# Learning an antibody interface on a Clostridium phosphotransferase component

Target, the lichenan-specific phosphotransferase enzyme IIB component from Clostridium: MVKIILFCGAGISSSILATRMREAARKMHIELSVEAYPENGFEKYLNDADAVLLGPQIRYLHDKLKKICMEKRIPVDIISNTDYGMMKAENILNLVLRLIDNNKENHI

Starting antibody, heavy chain (HC) then light chain (LC), each numbered straight along its own sequence: VH: QVQLVQSGAEVKKPGSSVKVSCKTSGGSFSIYFYNWVRQAPGQGPEWMGRVFRVLDTTNYAQKFQGRITITADKSTSTAYMELSSLTSEDTAIYYCARALYPNGNYVLDYWGQGTLVTVSS VL: QSVLTQPPSASGTPGQRVTISCSGSSSNIGDEAVNWYQHLPGTAPKLLMSSSRPHPSGVPARFSGSKSGTSASLAISGLRSEDEADYYCASFDDSLNSWVFGGGTKLTVL

Backbone model:
Amino acid sequence: MVKIILFCGAGISSSILATRMREAARKMHIELSVEAYPENGFEKYLNDADAVLLGPQIRYLHDKLKKICMEKRIPVDIISNTDYGMMKAENILNLVLRLIDNNKENHI
Amino acid sequence: QVQLVQSGAEVKKPGSSVKVSCKTSGGSFSIYFYNWVRQAPGQGPEWMGRVFRVLDTTNYAQKFQGRITITADKSTSTAYMELSSLTSEDTAIYYCARALYPNGNYVLDYWGQGTLVTVSS
Amino acid sequence: QSVLTQPPSASGTPGQRVTISCSGSSSNIGDEAVNWYQHLPGTAPKLLMSSSRPHPSGVPARFSGSKSGTSASLAISGLRSEDEADYYCASFDDSLNSWVFGGGTKLTVL
């Protein structure tokens, strides 16, 4: 099962977004998990992640997280303000799928 | 305009394997789902399985479990279906079909022209 | 035997309206979209419509679809000789975790 880690800062919005993303994946008949965590101590969640998404509110962590994830070959990207604010789960799922697909291309 | 072009017709002996190719051309090459459907003479279409290229995950119809393999190669924009342990009941026209996310992941919107596989003793 | 049920044939004269039925179950048409394909032997099947999508721009407006409960219908108004083809309904089936199809309807234009 493919594992997506979502860091969005504290709040109920990230939990709702993760739920909507899981629903979108189910409609595609894809087995994939999305788990949302606070950004505190984010390193402990990376060992089995297939991709990481950042909420726009914690964009300042992107450079740091990208360096750590590059060593583990885990792709990372930031959710746009529009998609996060409007909870566009299907757009965000497409973003992460493109991210995973492009990461596979980079290993060839 | 998206096109799916399949490999040519094949004649096979019982017990052998066949591998059919499906090359995508035109439009976007970001095809996430390749599906395979066959139609035997006098029968309706029968879904065989799919590959989700992004995660390299497959789903196969129960009937074909253990003797079907579906793969995809992004670099050549080509999907493959291999069916082993062929019998005369596997004589059919084999089609590939795609679905796209987000606008096409629930619909097989473009199909290949079909590949006739004849299994004769 | 096909999971979805269609009449094996249908016919009409030019200008008439013809309907093709498709019967399924709660695990497919009842819960999932229904799709219709036009197929001329020797060619790729063509998607005419899906109940989950707006009418496709490349499909004449005289083709229309409807869905009610576990059944669906394709209607062709203003029938033309070029509409002579095989027509298939399809749906995803949640209990089989598979795409399922009708046996097809051969449409003859008299």

Every structure and every binding outcome below is computed; none was measured in an assay.

## The CDR-H2 loop

The first candidate carries HC p.Val54Arg, in CDR-H2. What happens when a small, greasy side chain becomes a long, charged one?

Prediction: affinity falls sharply, and the starting design stays the incumbent. Val54 nestles against target Leu97, Ile100 and Asp101, and its backbone hydrogen-bonds to Lys104. With Arg54 the model settles on no reliable placement, so the new contacts can't be read. Arginine's bulk and charge probably suit this largely hydrophobic spot poorly.

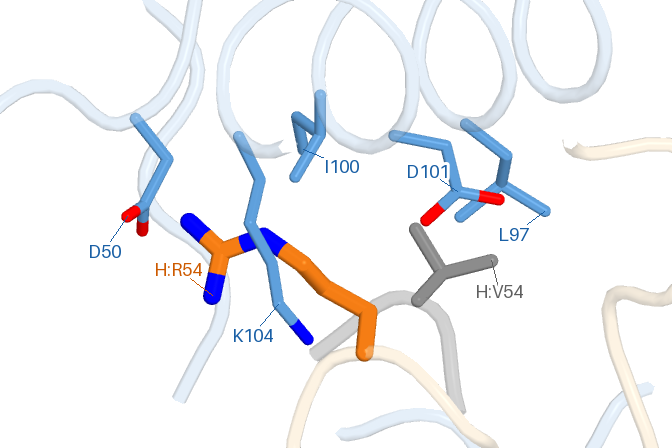
HC p.Val54Arg near target Leu97, Ile100, Asp101 and Lys104, with the old side chain gray, the new one orange and the target's residues blue. Dashes in these pictures mark polar contacts in a single prediction; the text counts only contacts that most of the models share.

Further along the same loop, the next candidate has HC p.Thr57Gln. Does a longer polar side chain help here?

Prediction: this one binds more tightly, and Gln57 joins the incumbent. Thr57 makes no lasting contact with the target. The side chain of Gln57 hydrogen-bonds to the backbone of target Glu31 and lies against that residue, while HC Pro102 comes to rest on Asn94. The likely reason is reach: glutamine is long enough to use a polar partner that threonine misses.

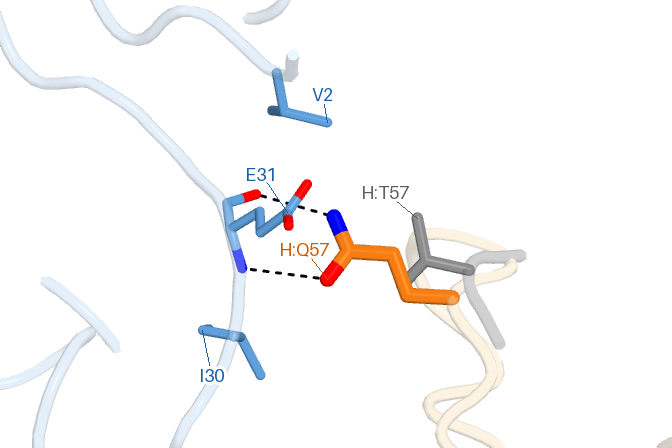
HC p.Thr57Gln beside target Val2, Ile30 and Glu31.

## Where CDR-H3 meets CDR-L1

Two mutations arrive together: HC p.Tyr106Leu in CDR-H3 and LC p.Glu32Asn in CDR-L1. Is losing an aromatic ring and a negative charge a good trade?

Prediction: affinity rises, and both changes are carried forward. Tyr106 sat against target His29, whereas Leu106 sits against Met28. LC Glu32 only grazed His29, but Asn32 hydrogen-bonds to Lys27. Nearby, HC Tyr101 gains contact with Lys27 and gives up its hydrogen bond to the backbone of Glu90. Leucine plausibly matches greasy Met28 well, but the pair can't be separated, so neither mutation earns the credit alone.

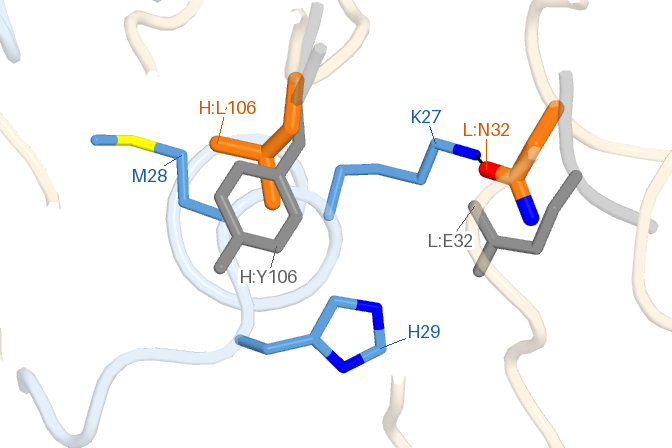
HC p.Tyr106Leu and LC p.Glu32Asn near target Lys27, Met28 and His29.

How much of that leucine is needed? The next candidate trims it, with HC p.Leu106Ala.

Prediction: weaker binding than the incumbent, which keeps Leu106. Alanine no longer touches target Met28. Both CDR-L1 hydrogen bonds to Lys27 also vanish, one from the backbone of LC Asp31 and one from the side chain of LC Asn32. Alanine is probably too small to fill the space beside Met28.

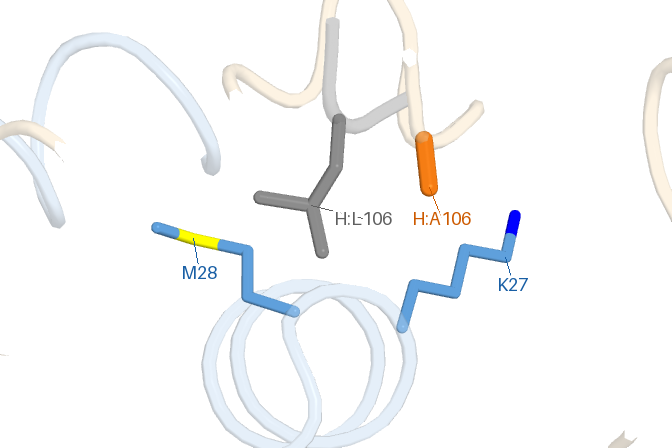
HC p.Leu106Ala near target Lys27 and Met28.

## CDR-H1 and the tip of CDR-H3

Now HC p.Ile31Leu in CDR-H1 is paired with LC p.His55Arg in CDR-L2. Can a near-identical hydrophobic swap and a change away from the contacts matter?

Prediction: affinity falls, so neither mutation is kept. Ile31 touches target Asn94, Leu97 and Arg98; Leu31 keeps only the last two. Position 55 of the light chain has no lasting target contact before or after. HC Arg53 loses its backbone hydrogen bond to Lys104, and HC Tyr101 withdraws from Lys27 and Glu90. These contacts don't show which mutation is responsible.

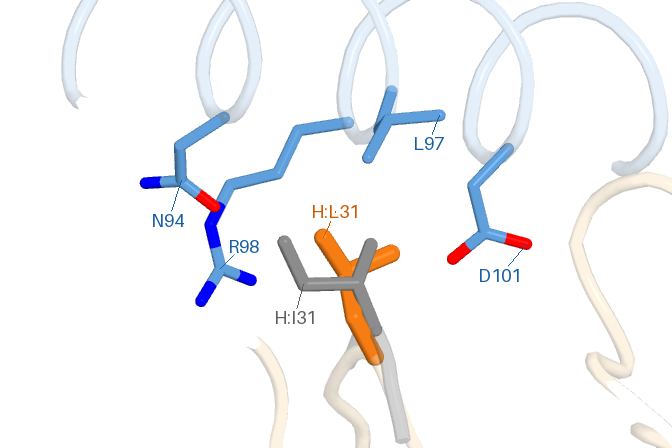
HC p.Ile31Leu near target Asn94, Leu97, Arg98 and Asp101.

What if a rigid, neutral residue in CDR-H3 becomes an acid, as in HC p.Pro102Glu?

Prediction: the candidate binds more tightly and becomes the incumbent. The contacts don't explain why. Pro102 has no lasting contact in the preceding incumbent, and Glu102 makes only a glancing one with target Glu90. Since both residues are acidic, attraction between them is an unlikely cause.

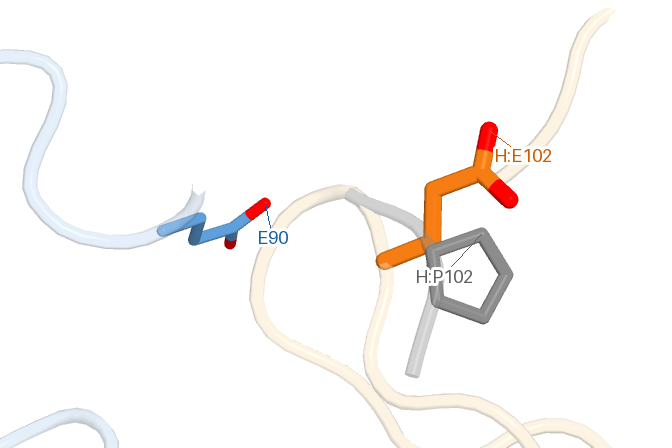
HC p.Pro102Glu beside target Glu90.

## CDR-H2 and CDR-H3 together

This candidate removes a charged side chain with HC p.Arg53Ala and a hydroxyl group with HC p.Tyr101Phe. Arg53 is in CDR-H2, Tyr101 in CDR-H3. Should giving up polar groups cost affinity?

Prediction: affinity rises instead, and both mutations enter the incumbent. Arg53 had a salt bridge with target Asp101 and a backbone hydrogen bond to Lys104; Ala53 has neither. Phe101 keeps Tyr101's contacts with Ala24, Lys27, Met28 and Glu90. HC Phe52 gains Met28, and the side chain of HC Lys74 gains a hydrogen bond to the backbone of Asp101. Perhaps Lys74, also positively charged, covers for the missing arginine. The benefit belongs to the pair, not to either change alone.

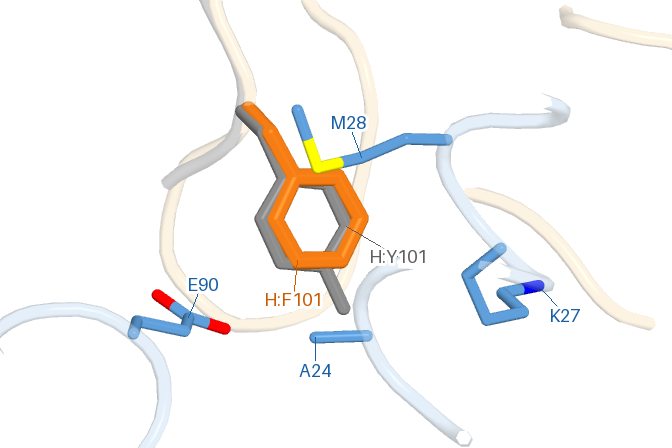
HC p.Tyr101Phe among target Ala24, Lys27, Met28 and Glu90.

Back in CDR-H2, would a polar ring do better than leucine? The mutation is HC p.Leu55His.

Prediction: much weaker binding, so Leu55 stays. Leu55 rests on target Val2, Leu97 and Ile100. His55 turns up beside Met1, Val2 and Asp50, hydrogen-bonding to Asp50, but the whole binder shifts. HC Phe33 loses Met28, and HC Arg50 loses its hydrogen bond to that residue's backbone. Histidine's polarity probably fits the original greasy site badly, and one new hydrogen bond doesn't make up for it.

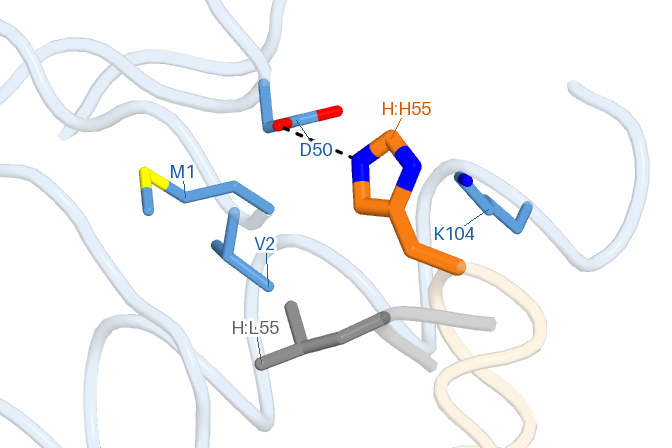
HC p.Leu55His near target Met1, Val2, Asp50 and Lys104, with the old binder laid onto the new pose.

## CDR-H1 beside CDR-H3

HC p.Ile31Leu returns, this time with HC p.Leu106Pro. Can proline stand in at position 106?

Prediction: affinity falls, and the incumbent is unchanged. Leu31 keeps Ile31's contacts with target Leu97 and Arg98, but Pro106 loses Met28. HC Arg50 also drops its hydrogen bonds to the backbones of Met28 and His29. The empty place beside Met28 is a likely contributor, as it was with alanine, though the paired design leaves some doubt.

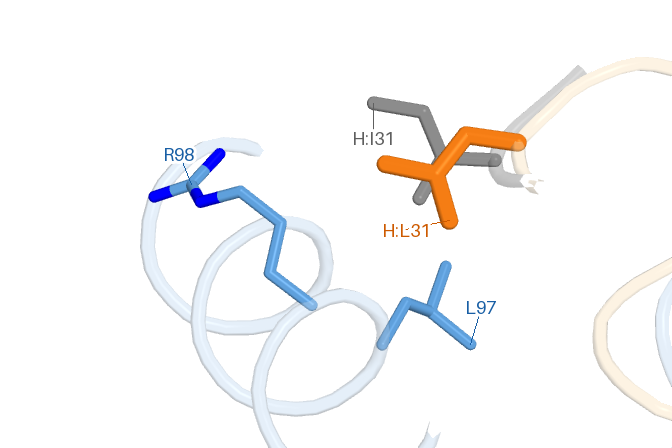
HC p.Ile31Leu near target Leu97 and Arg98.

Pair HC p.Ile31Leu with HC p.Phe101Leu instead. Does position 101 need its aromatic ring?

Prediction: affinity is essentially level, and the incumbent stands. Leu31 again holds target Leu97 and Arg98, while Leu101 touches the same Ala24, Lys27, Met28 and Glu90 as Phe101. LC Asp94 loses its salt bridge with Lys27. Hydrophobic character may matter more than aromaticity at 101, although two opposing effects could also cancel.

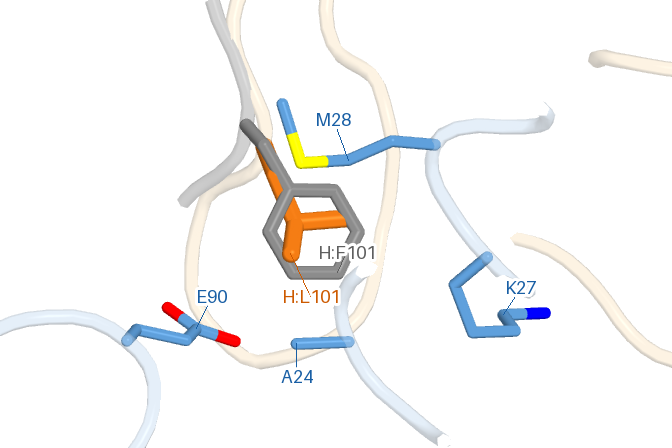
HC p.Phe101Leu among target Ala24, Lys27, Met28 and Glu90.

## Backbone contacts in CDR-L1 and CDR-H3

LC p.Asp31Asn removes a negative charge close to a target lysine. Is that charge doing any work?

Prediction: little or no change, so Asp31 remains. Both residues hydrogen-bond to target Lys27 through their backbone. Because the side chain isn't the part making that contact, its charge probably counts for little.

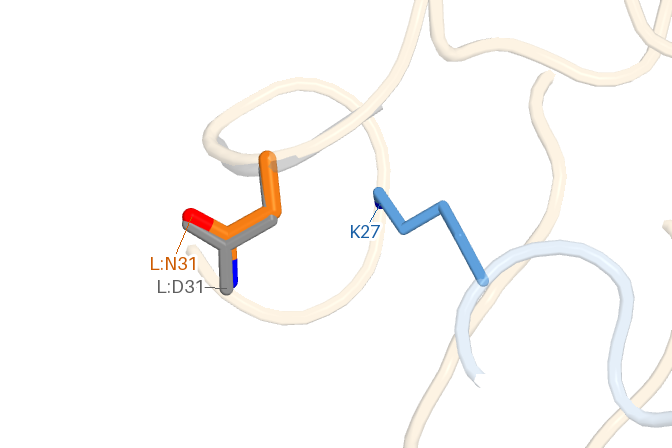
LC p.Asp31Asn beside target Lys27.

HC p.Asn103Arg, in CDR-H3, places a positive charge near an acidic target residue. Does it pay off?

Prediction: binding is about as tight as before, and Asn103 is retained. The backbone hydrogen bond to target Glu90 survives, but Arg103 shows no salt bridge with it. The preserved backbone contact offers a plausible reason for the flat result.

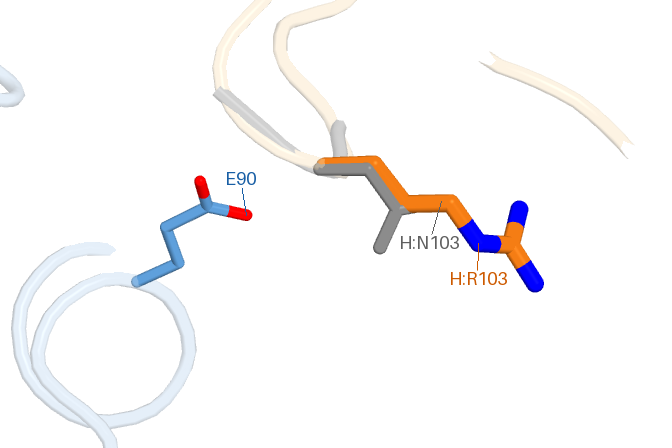
HC p.Asn103Arg beside target Glu90.

If alanine and proline fall short at HC 106, what about something larger? HC p.Leu106Phe comes with LC p.Pro56Val in CDR-L2.

Prediction: no real difference in affinity, and the incumbent holds. Phe106 still covers target Met28, and LC position 56 has no lasting contact either way. HC Arg50 loses its hydrogen bonds to the backbones of Met28 and His29, with no visible net penalty. Phenylalanine is probably large and greasy enough to do leucine's job.

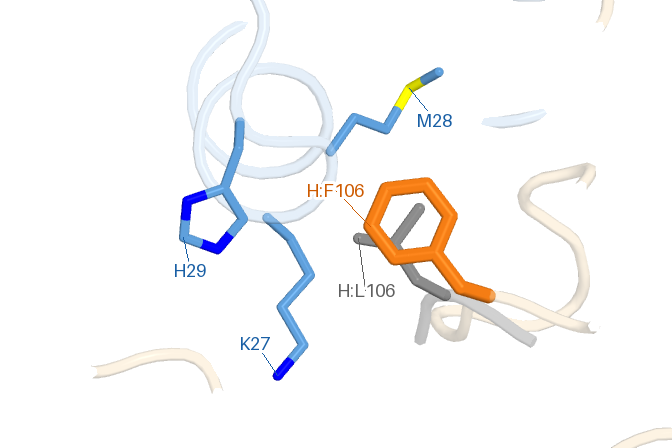
HC p.Leu106Phe near target Lys27, Met28 and His29.

## Both chains around the central helix

HC p.Asn103Pro is combined with LC p.Asp94Thr, in CDR-L3. Can the interface absorb both?

Prediction: affinity drops steeply, and neither is kept. Pro103 touches target Met28 and Glu90 but loses the backbone hydrogen bond to Glu90. LC Asp94 had a salt bridge with Lys27 and a hydrogen bond to His29; Thr94 merely brushes His29. HC Phe52 also loses Met28. Neutral threonine can't replace the charge pairing, a likely part of the loss, but the two mutations remain entangled.

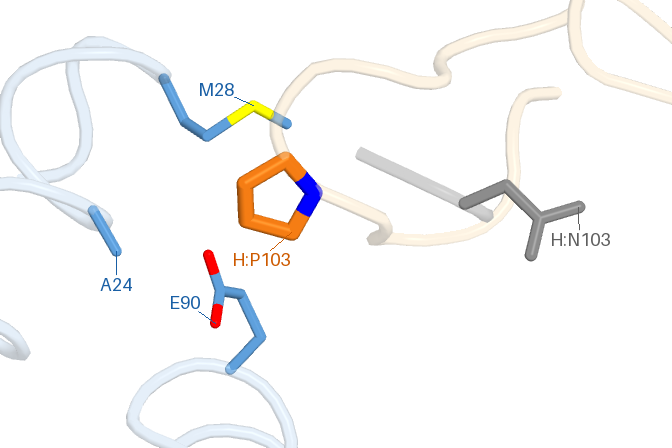
HC p.Asn103Pro near target Ala24, Met28 and Glu90, with the old binder laid onto the new pose.

HC p.Phe52Ser replaces a large aromatic residue in CDR-H2 with a small polar one. How much rests on that ring?

Prediction: a great deal, since binding is far weaker and Phe52 stays. It spans target Met28, Ile30 and Leu97, and Ser52 reaches none of them. HC Phe101 also loses Ala24. Serine is probably too small and too polar to fill this greasy site.

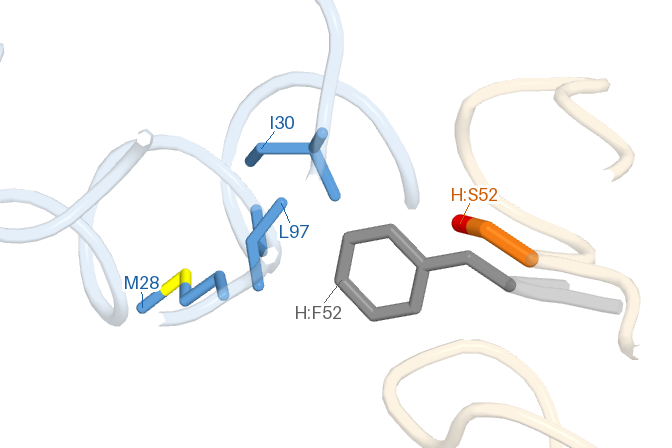
HC p.Phe52Ser near target Met28, Ile30 and Leu97.

In CDR-H1, HC p.Ser30Ala deletes a hydroxyl group. Is its hydrogen bond essential?

Prediction: apparently not, as affinity barely moves; Ser30 is kept. The hydrogen bond to target Asp101 goes, yet Ala30 still rests against that residue. HC Lys74 also engages Asp101, which may make the serine's bond dispensable.

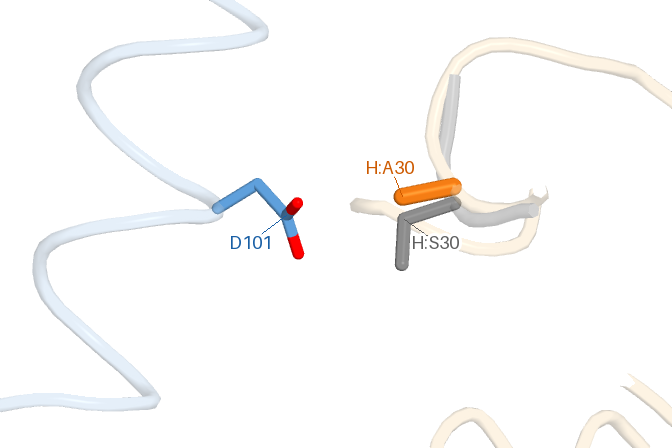
HC p.Ser30Ala beside target Asp101.

HC p.Gly104Ile adds bulk to CDR-H3 while LC p.Asp94Gly strips a side chain from CDR-L3. Does the one offset the other?

Prediction: no, affinity falls sharply and the incumbent survives. Gly104 gives up its backbone hydrogen bond to target Glu90 when it becomes Ile104, which lies on Lys27 instead. Gly94 loses every contact Asp94 made with Lys27 and His29. Without a side chain, glycine can't form that salt bridge, a probable factor, but the share due to each mutation is unknown.

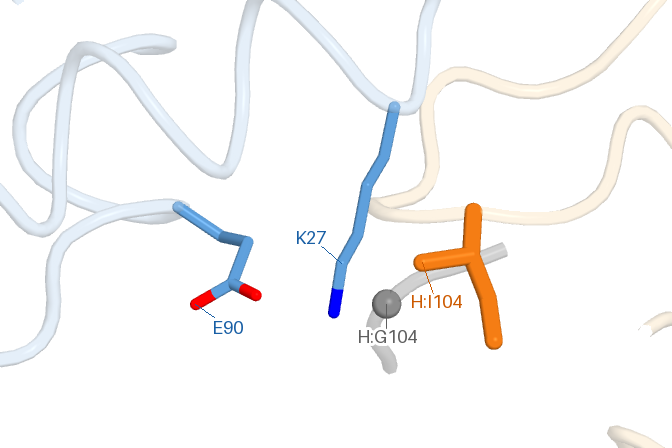
HC p.Gly104Ile near target Lys27 and Glu90.

## What this target wants from a binder

The best design overall is the one that took in HC p.Arg53Ala and p.Tyr101Phe, on top of HC p.Thr57Gln, p.Tyr106Leu and p.Pro102Glu and LC p.Glu32Asn. It is predicted to bind far more tightly than the starting antibody.

Final design, heavy chain then light chain: VH: QVQLVQSGAEVKKPGSSVKVSCKTSGGSFSIYFYNWVRQAPGQGPEWMGRVFAVLDQTNYAQKFQGRITITADKSTSTAYMELSSLTSEDTAIYYCARALFENGNLVLDYWGQGTLVTVSS VL: QSVLTQPPSASGTPGQRVTISCSGSSSNIGDNAVNWYQHLPGTAPKLLMSSSRPHPSGVPARFSGSKSGTSASLAISGLRSEDEADYYCASFDDSLNSWVFGGGTKLTVL

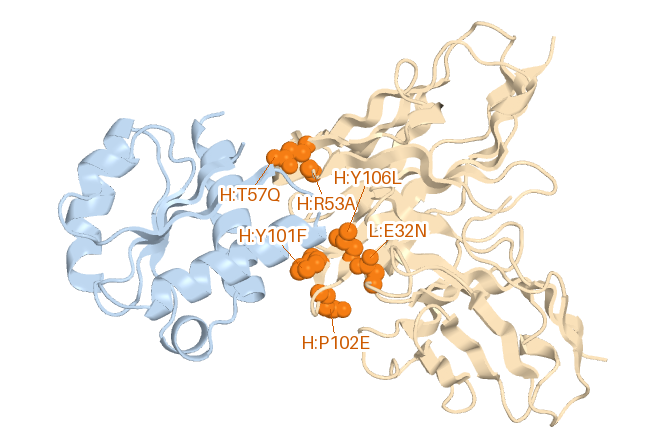
The whole final complex, with the target pale blue, the binder pale orange and the side chains that differ from the start shown as orange spheres.

The predictions favor a hydrophobic core built from the heavy chain. Phe52 should stay large and greasy over target Met28, Ile30 and Leu97, and Leu55 should stay hydrophobic against Val2, Leu97 and Ile100. Val54 is better left small and uncharged. At 106, leucine or phenylalanine can cover Met28; alanine does worse, and proline probably does too. At 101, phenylalanine and leucine look similar, though leucine was tried only in a pair.

Around this core, the predictions favor a few polar contacts. Gln57 reaches the backbone of Glu31, and LC Asp94 pairs with Lys27 and meets His29. Replacing Asp94 looks risky, but both replacements came with CDR-H3 mutations that also cost a backbone hydrogen bond to Glu90. That makes proline at 103 and isoleucine at 104 equally suspect. Arginine at 103 is tolerated, as is asparagine at LC 31, where the backbone makes the contact.

Not every polar contact appears to be needed. Ser30 can lose its hydrogen bond, and Arg53 its salt bridge, at least alongside p.Tyr101Phe. The gain from Glu102 is still unexplained, so it is a weak basis for a general rule.